Shaping a nanobody to a helix-turn-helix protein from Halomonas sulfidaeris

A surface that mixes long, charged side chains with small nonpolar patches and exposed backbone poses a problem of fit: a binder must cover the patches while satisfying the polar groups it buries. The target here, an HTH araC/xylS-type domain-containing protein from Halomonas sulfidaeris, offered such a site, made of arginine-rich helices and short loops. Every structure and binding effect described here was computed, not measured.

Target sequence: MIRRYAASLPSNADGWLAGLRDPAVGRALRLLHRDCARHWTVAELAREAGMSRTILSERFTALLGIPPMSYLTSWRMQRAASLLSAGTATLAQITDEIGYESEASFSRAFKRMTGLSPAHWRQSARHR

Starting nanobody sequence: EVQLVESGGGLVQAGGSLRLSCVASGITLSDDDLAWYRQPPGNERDWVATITPEETFYADSVKGRFTVSRDNAKNTLYLQMNSLEPEDTATYYCWDITRFIWGQGTLVTVSS

This is the structural model for those sequences.
């Protein structure tokens, strides 16, 4: 679980690399990275990236291997993992920073994506 | 043979206006998603504006100053640029997003 999660993690370089191939997909990625707490829809992301919703969905998935909203979820969880490892933010602060409505929904999504609860992840980071 | 050809670039003083044209041959633009991009000297291409059959979108830096439009009878995409600023200096490209076809570009220079 953790090995698979880490091997395919979104990165800040994704936007630059995607921009070399498709400047509008690259722009969409940079928007997601910059403002991940925003309650994006595919339609809103497409408008801000300068594409129709249909073309964005098709080209984003072709280039990145997953749909835009799935990518956003993965990016949010990666950011949450980094904040948990740093050790100072509360679950409430992390939840707000990544744009989740509740700690319960955040914890459920985090465990689904990483295989560990947020508490276990933080504990694991301290004993590394 | 499919081509997009931009024209209308040139030298203009700050505060001035220009209209760019992008004429298509070998394809029909009428149902396509079309965009203008620009590349400032020494920088990457930046998105400017997009027109779809249903709506238009603008980058924040040009909202209220630039207007994208199309004339289907002339198979032409336009960019009306008002209140030009030196930072608008760039080579402007049209892009048929639907077909993934770029034009060759037209240079706009805005002097202060």
């Amino acid at each position: 679980m953790i090995r698979r999660y880490a091997a395919s993690l979104p990165s800040n370089a994704d936007g630059w690399l995607a921009g070399l191939r498709d400047p509008a997909v690259g722009r969409a990625l940079r928007l997601l990275h910059r403002d991940c707490a925003r309650h994006w829809t595919v339609a809103e992301l497409a408008r801000e990236a300068g594409m129709s919703r249909t073309i964005l969905s098709e080209r984003f998935t072709a280039l990145l291997g997953i749909p835009p909203m799935s990518y956003l979820t993965s990016w949010r969880m990666q950011r949450a993992a980094s904040l948990l490892s740093a050790g100072t933010a509360t679950l409430a602060q992390i939840t707000d920073e990544i744009g989740y409505e509740s700690e319960a929904s955040f914890s459920r999504a985090f465990k689904r994506m990483t295989g560990l609860s947020p508490a276990h992840w933080r504990q694991s980071a301290r004993h590394r | 043979e499919v081509q997009l050809v931009e024209s209308g670039g040139g030298l203009v003083q700050a505060g001035g206006s220009l209209r760019l044209s992008c004429v298509a041959s070998g394809i029909t633009l009428s149902d396509d998603d079309l965009a203008w991009y620009r590349q400032p000297p020494g920088n990457e291409r930046d998105w400017v504006a997009t027109i779809t059959p249903e709506e238009t979108f603008y980058a924040d830096s040009v909202k209220g100053r630039f207007t994208v439009s199309r004339d289907n009878a002339k198979n032409t995409l336009y960019l009306q640029m008002n209140s030009l600023e030196p930072e608008d200096t760039a080579t402007y490209y049209c892009w048929d997003i639907t077909r993934f076809i770029w034009g060759q570009g037209t240079l706009v220079t805005v002097s202060s």

Residues are numbered sequentially along each chain, without an antibody numbering scheme. In the starting model, the binder's Tyr37, Trp95 and Trp102 gathered around target Pro23, with Trp95 also reaching target Ala24, and its Trp47 lay against target Arg27 and Gly50. Its three binding loops, CDR1 to CDR3, also met target Asp22, Arg47, Ser52, Ile55 and Arg59. Each candidate carried mutations in the binder and was compared with the parent sequence, the best design up to that point.

Candidate 1. With D33S, predicted binding weakened sharply. Asp33, in CDR1, had hydrogen-bonded to target Ser52 and rested against target Ile55, whereas the serine variant could not be placed reliably on the target. Serine keeps a polar group but is shorter and uncharged, so it may have been unable to reproduce the carboxylate's bond.

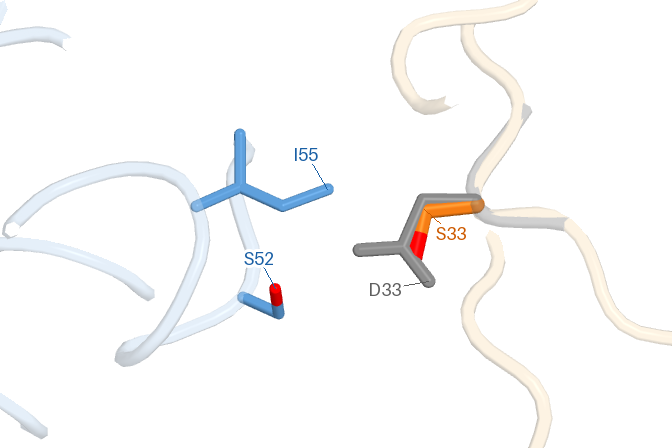
D33S overlaid on the parent's pose near target Ser52 and Ile55, with the old side chain gray, the new one orange and target residues blue. In every panel, a dashed line is a polar contact in that particular model; the text follows the consensus of the predictions, so the two can differ.

Candidate 2. The T98Y variant's predicted affinity was far lower than that of the parent sequence. Thr98, in CDR3, had bonded to target Arg59 through its backbone, and no dependable arrangement emerged with tyrosine. Although tyrosine has the same backbone atoms, threonine's branched side chain may have helped hold them in position.

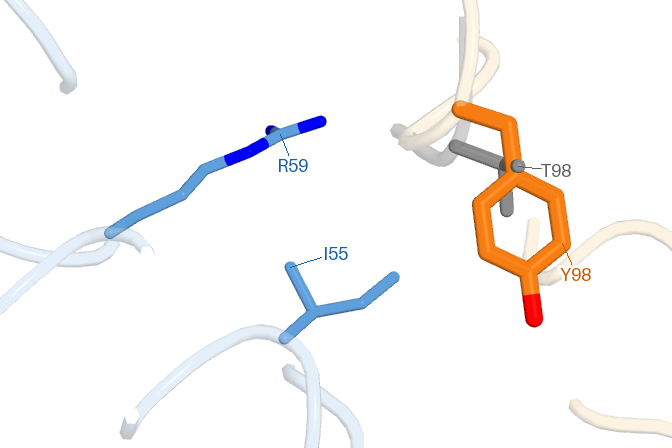
T98Y overlaid on the parent's pose near target Ile55 and Arg59.

Candidate 3. D33N fell into the class of compromised predicted affinity. The binder adopted a different pose, in which Asn33 lay against target Trp121 instead of Ser52 and Ile55. Asparagine is almost the same shape as aspartate, which suggested that the original site depended on the carboxylate as well as on size.

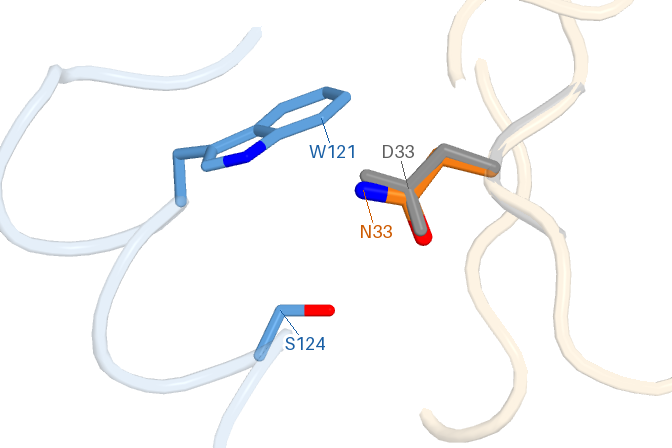
D33N near target Trp121 and Ser124, with the parent overlaid on the new pose.

Candidate 4. The predicted consequence of F57R with F100P was greatly weakened binding. Phe57, in CDR2, had lain against target Arg47, and Phe100, in CDR3, against target Asp22; the variant had no trustworthy pose. Arginine could repel target Arg47 and proline could distort CDR3, but the pair did not reveal which mattered.

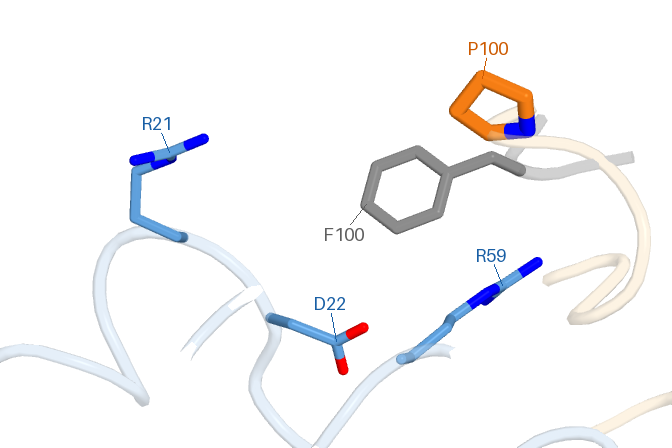
F100P overlaid on the parent's pose near target Arg21, Asp22 and Arg59.

Candidate 5. For T50S with T98D, the modelled effect on binding was unfavorable. Thr50, in CDR2, had nestled against target Gly50 and hydrogen-bonded to its backbone. The variant's placement was too uncertain to confirm that bond or the one from position 98 to target Arg59. Both mutations removed a threonine's branching, and either might have loosened the fit.

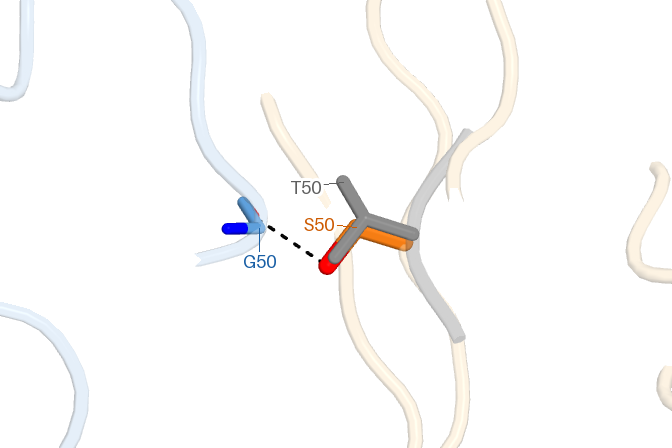
T50S beside target Gly50.

Candidate 6. With D33L and F57D, predicted binding weakened greatly, and the complex could not be modelled with confidence. Leucine's side chain cannot hydrogen-bond to target Ser52. Aspartate offered a charge complementary to target Arg47 but gave up the ring that had rested there. Their separate effects remained unknown.

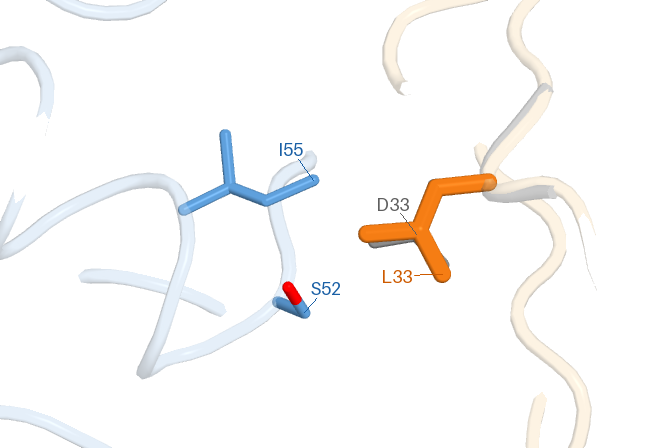
D33L overlaid on the parent's pose near target Ser52 and Ile55.

Candidate 7. The T98G variant's computed affinity was lower than the parent's. Its pose was uncertain, leaving the backbone bond to target Arg59 unconfirmed. Glycine adds no bulk, so crowding could not explain every loss at this position; a role for threonine in shaping CDR3 fitted better.

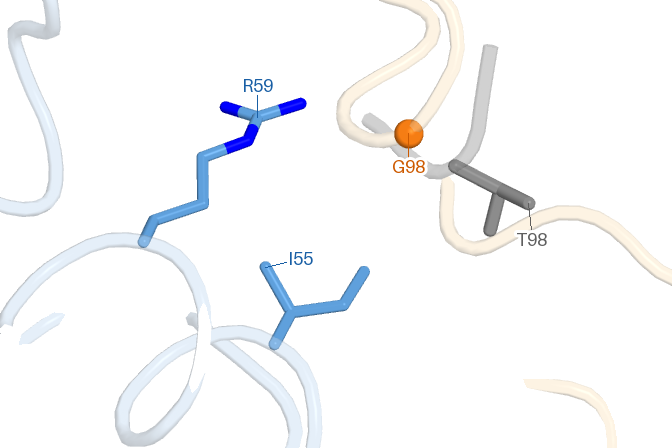
T98G near target Ile55 and Arg59.

Candidate 8. E55G belonged to the class of improved predicted affinity. Neither Glu55 nor Gly55, in CDR2, made lasting contact with the target. Elsewhere, however, Asp33 gained a hydrogen bond to the backbone of target Ser52, and the binder's Thr52 came to rest against that same serine. Glycine's flexibility may have let CDR2 settle closer. This variant became the parent sequence.

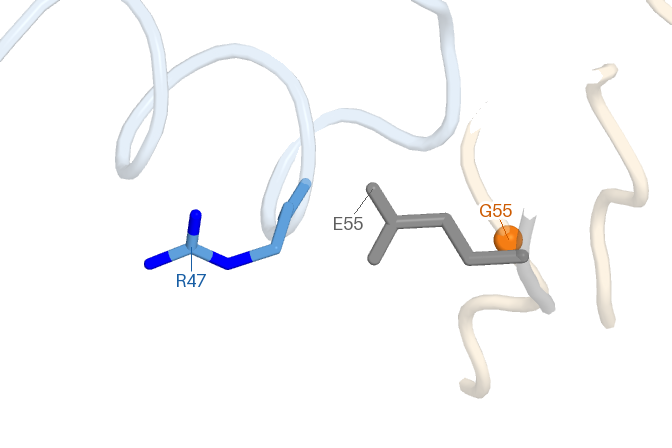
E55G near target Arg47.

Candidate 9. The expected consequence of T50Q with F57I was much weaker binding. No reliable pose remained to show the former contacts with target Gly50 and Arg47. Glutamine may have been too long for Thr50's close approach to the backbone, and isoleucine lacks a flat face to lay against arginine, but neither mutation was isolated.

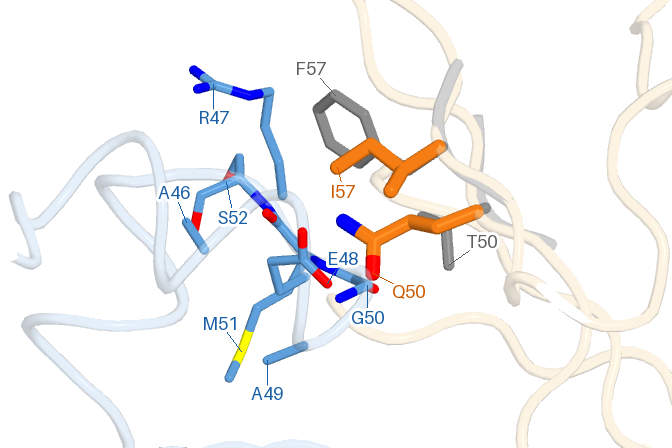
T50Q and F57I overlaid on the parent's pose near target Arg47, Gly50 and Ser52.

Candidate 10. The predicted effect of D33Q with T98W was strongly unfavorable. In the parent, Asp33 now bonded to both the side chain and backbone of target Ser52, while Thr98 still bonded to target Arg59. The variant found no convincing placement. Lengthening and neutralizing the first residue, or enlarging the second, could have disturbed these bonds.

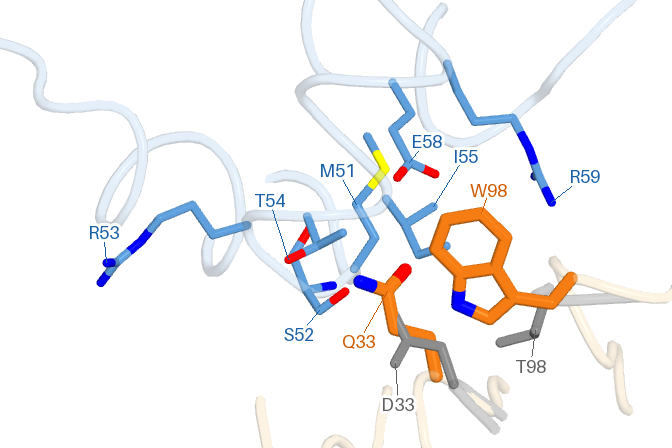
D33Q and T98W overlaid on the parent's pose near target Ser52, Ile55 and Arg59.

Candidate 11. With D33Y and T52Y, computed binding fell steeply. The binder's Asp33 and Thr52 had both fitted against target Ser52, and their replacement left the pose unresolved. Two aromatic rings plausibly crowded a space suited to small polar groups, although either alone might have sufficed.

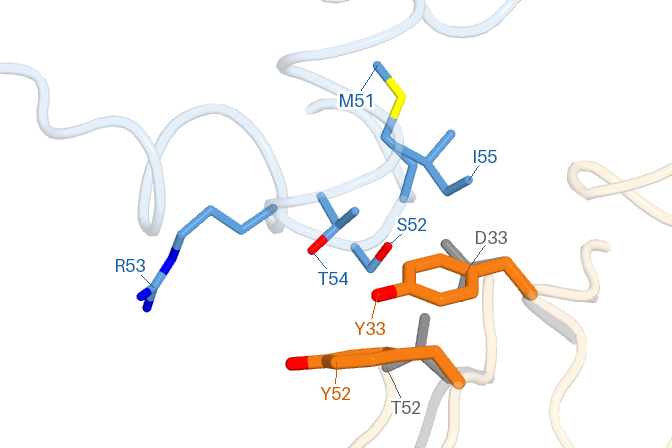
D33Y and T52Y overlaid on the parent's pose near target Met51, Ser52 and Ile55.

Candidate 12. The variant carrying L29I and R99K had a higher predicted affinity than the parent. Position 29 lies in CDR1 and position 99 in CDR3, and neither touched the target consistently before or after. Both mutations were conservative, keeping a hydrophobic residue and a positive charge respectively. The contacts did not explain the gain, and both mutations passed together into the new parent sequence.

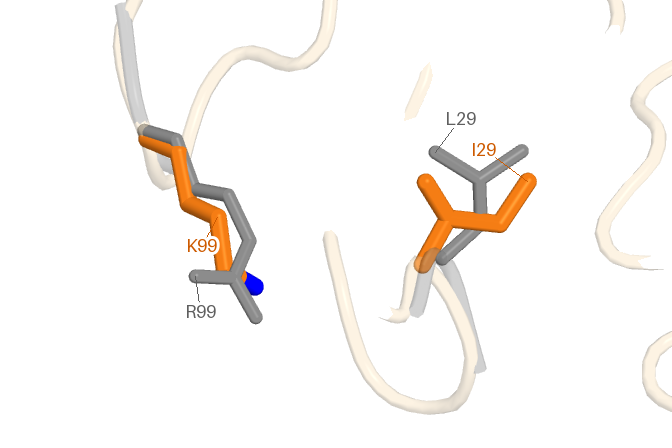
L29I and R99K, with no target residue close enough to be drawn.

Candidate 13. The predicted affinity of I97K was severely compromised. Ile97, in CDR3, had made a backbone hydrogen bond to target Arg59, and the lysine variant could not be positioned with any certainty. A flexible, positive side chain near that arginine may have been a poor substitute for a compact hydrophobic one.

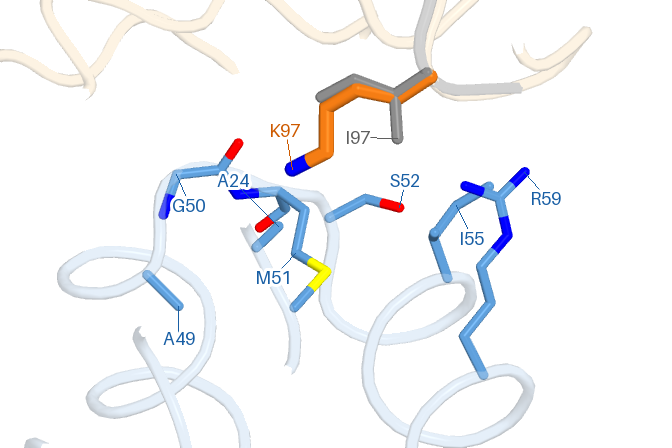
I97K overlaid on the parent's pose near target Ala24, Ile55 and Arg59.

Candidate 14. The modelled consequence of I97E was also greatly weakened binding. No dependable pose showed the bond to target Arg59, even though glutamate could in principle pair with it. Since both charges fared badly, the likelier explanation was the loss of isoleucine's branched, nonpolar shape.

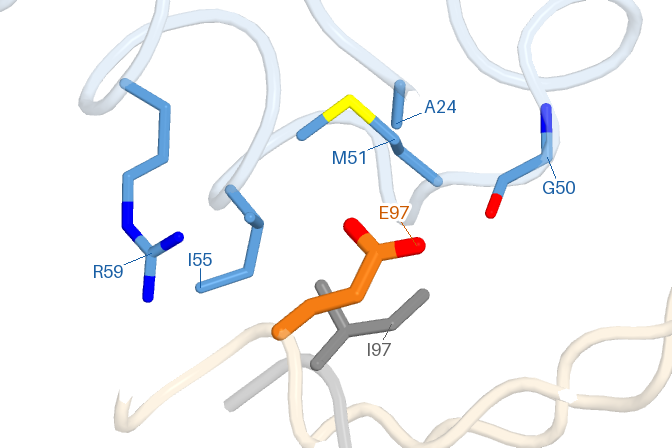
I97E near target Ala24, Met51, Ile55 and Arg59.

Candidate 15. For T50D, the computed effect on binding was markedly unfavorable. Thr50 had fitted against target Gly50 and bonded to its backbone; with aspartate, the binder's placement was uncertain. A carboxylate cannot donate a hydrogen bond as a hydroxyl can, and is costly to bury. Together with the serine and glutamine variants, this suggested a need for both threonine's hydroxyl and its shape.

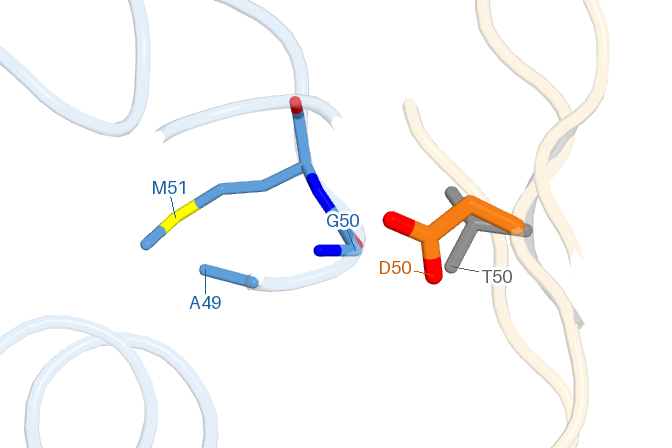
T50D overlaid on the parent's pose near target Ala49, Gly50 and Met51.

Candidate 16. With D33P and F57Y, predicted binding weakened considerably. The binder shifted away from its former contacts with target Ser52 and Arg47. Pro33 instead met target Trp121, while Tyr57 lay against target Leu116 and His120 and hydrogen-bonded to the histidine. The move resembled that seen with D33N, hinting that Asp33 helped select the original site.

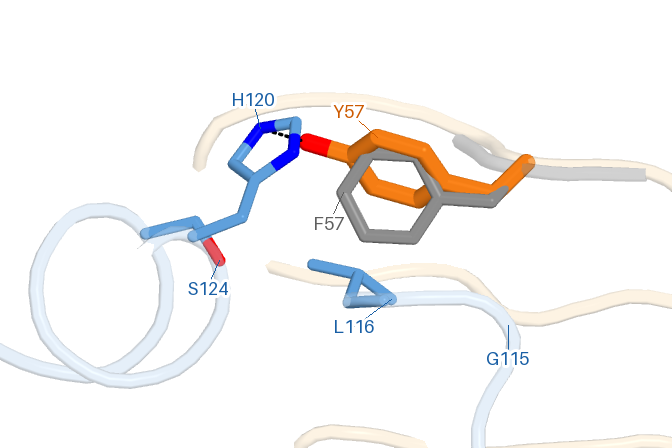
F57Y near target Leu116 and His120, with the parent overlaid on the new pose.

Candidate 17. The T52L variant's expected affinity was far below the parent's. The binder's Thr52 had sat against target Ser52, and leucine yielded no credible arrangement. Like tyrosine, leucine is larger than threonine, so there was probably little spare room beside this serine.

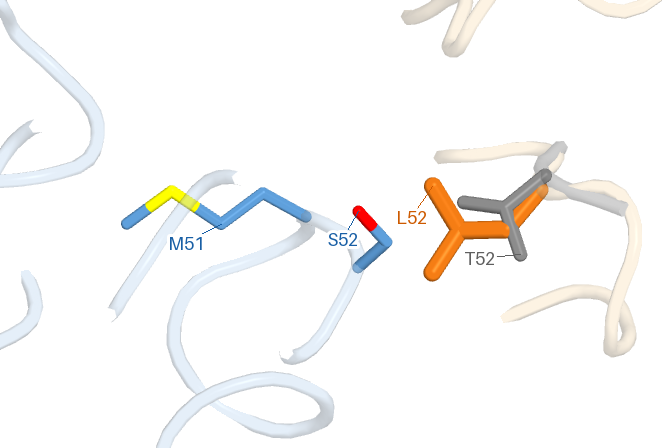
T52L overlaid on the parent's pose near target Met51 and Ser52.

Candidate 18. D33S, now made in the current parent, had severely compromised predicted affinity. Asp33 had bonded to the side chain and backbone of target Ser52, and serine again left the pose undetermined. The intervening mutations had apparently not relieved the dependence on aspartate.

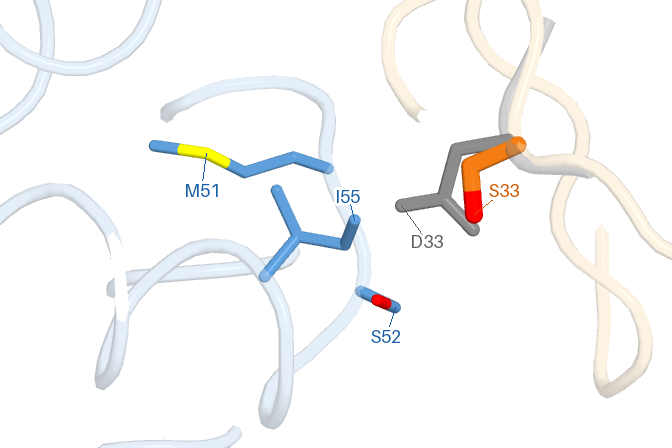
D33S overlaid on the parent's pose near target Met51, Ser52 and Ile55.

Candidate 19. The predicted consequence of D33F with I97W was a large loss of binding. Without a reliable pose, the bonds to target Ser52 and Arg59 could not be confirmed. Phenylalanine removed the carboxylate, and tryptophan was nonpolar but much bulkier than isoleucine; either could have been responsible.

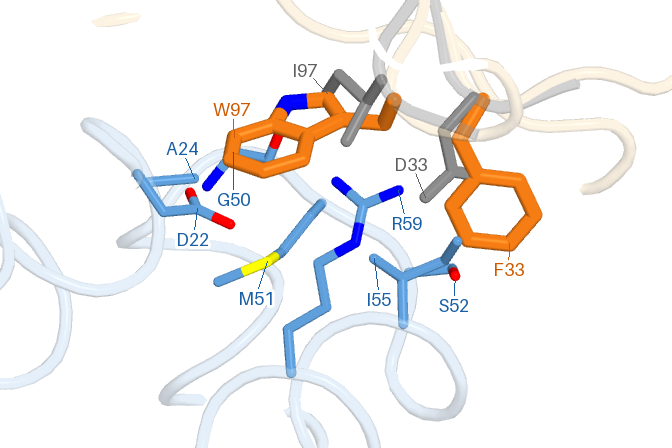
D33F and I97W overlaid on the parent's pose near target Ser52, Ile55 and Arg59.

The best design was candidate 12, which carried L29I, E55G and R99K. Its predicted binding was far better than that of the starting nanobody, although its interface was modelled with only moderate confidence.

Final sequence: EVQLVESGGGLVQAGGSLRLSCVASGITISDDDLAWYRQPPGNERDWVATITPEGTFYADSVKGRFTVSRDNAKNTLYLQMNSLEPEDTATYYCWDITKFIWGQGTLVTVSS

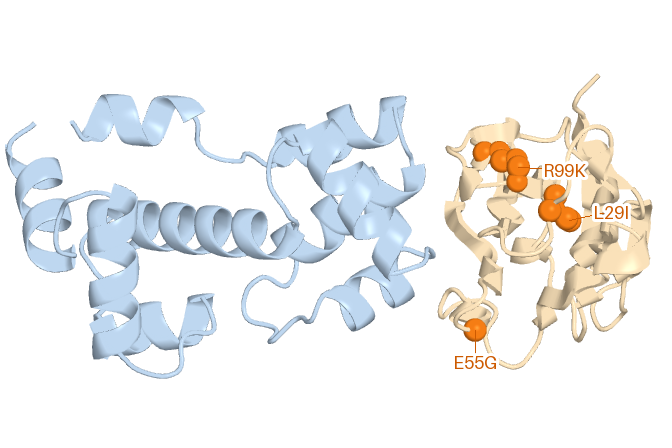
The final complex, with the target pale blue, the binder pale orange and the side chains that differ from the start as orange spheres.

For this target, the predictions favored small polar binder residues along the loop from target Gly50 to Ser52: aspartate at position 33 to bond with the serine, threonine at 50 to bond with the glycine's backbone, and a compact threonine at 52. The binder's Glu54 also touched that serine in the final model. At target Arg59, the predictions favored the branched residues Ile97 and Thr98, whose backbones made the bonds.

Aromatic binder residues completed the interface: Tyr37, Trp95 and Trp102 at target Pro23, Trp47 at target Arg27 and Gly50, Phe57 at target Arg47, and Phe100 at target Asp22. The first four were never varied and the phenylalanines never alone, so their individual importance was not established.

The predictions argued against replacing Asp33 or Thr98, enlarging Thr52, or putting a charge at binder position 50 or 97, even an acid on this arginine-rich surface. They favored keeping the contacting residues intact and adjusting loop positions outside the contact area, with glycine at 55 and the pairing of isoleucine at 29 with lysine at 99.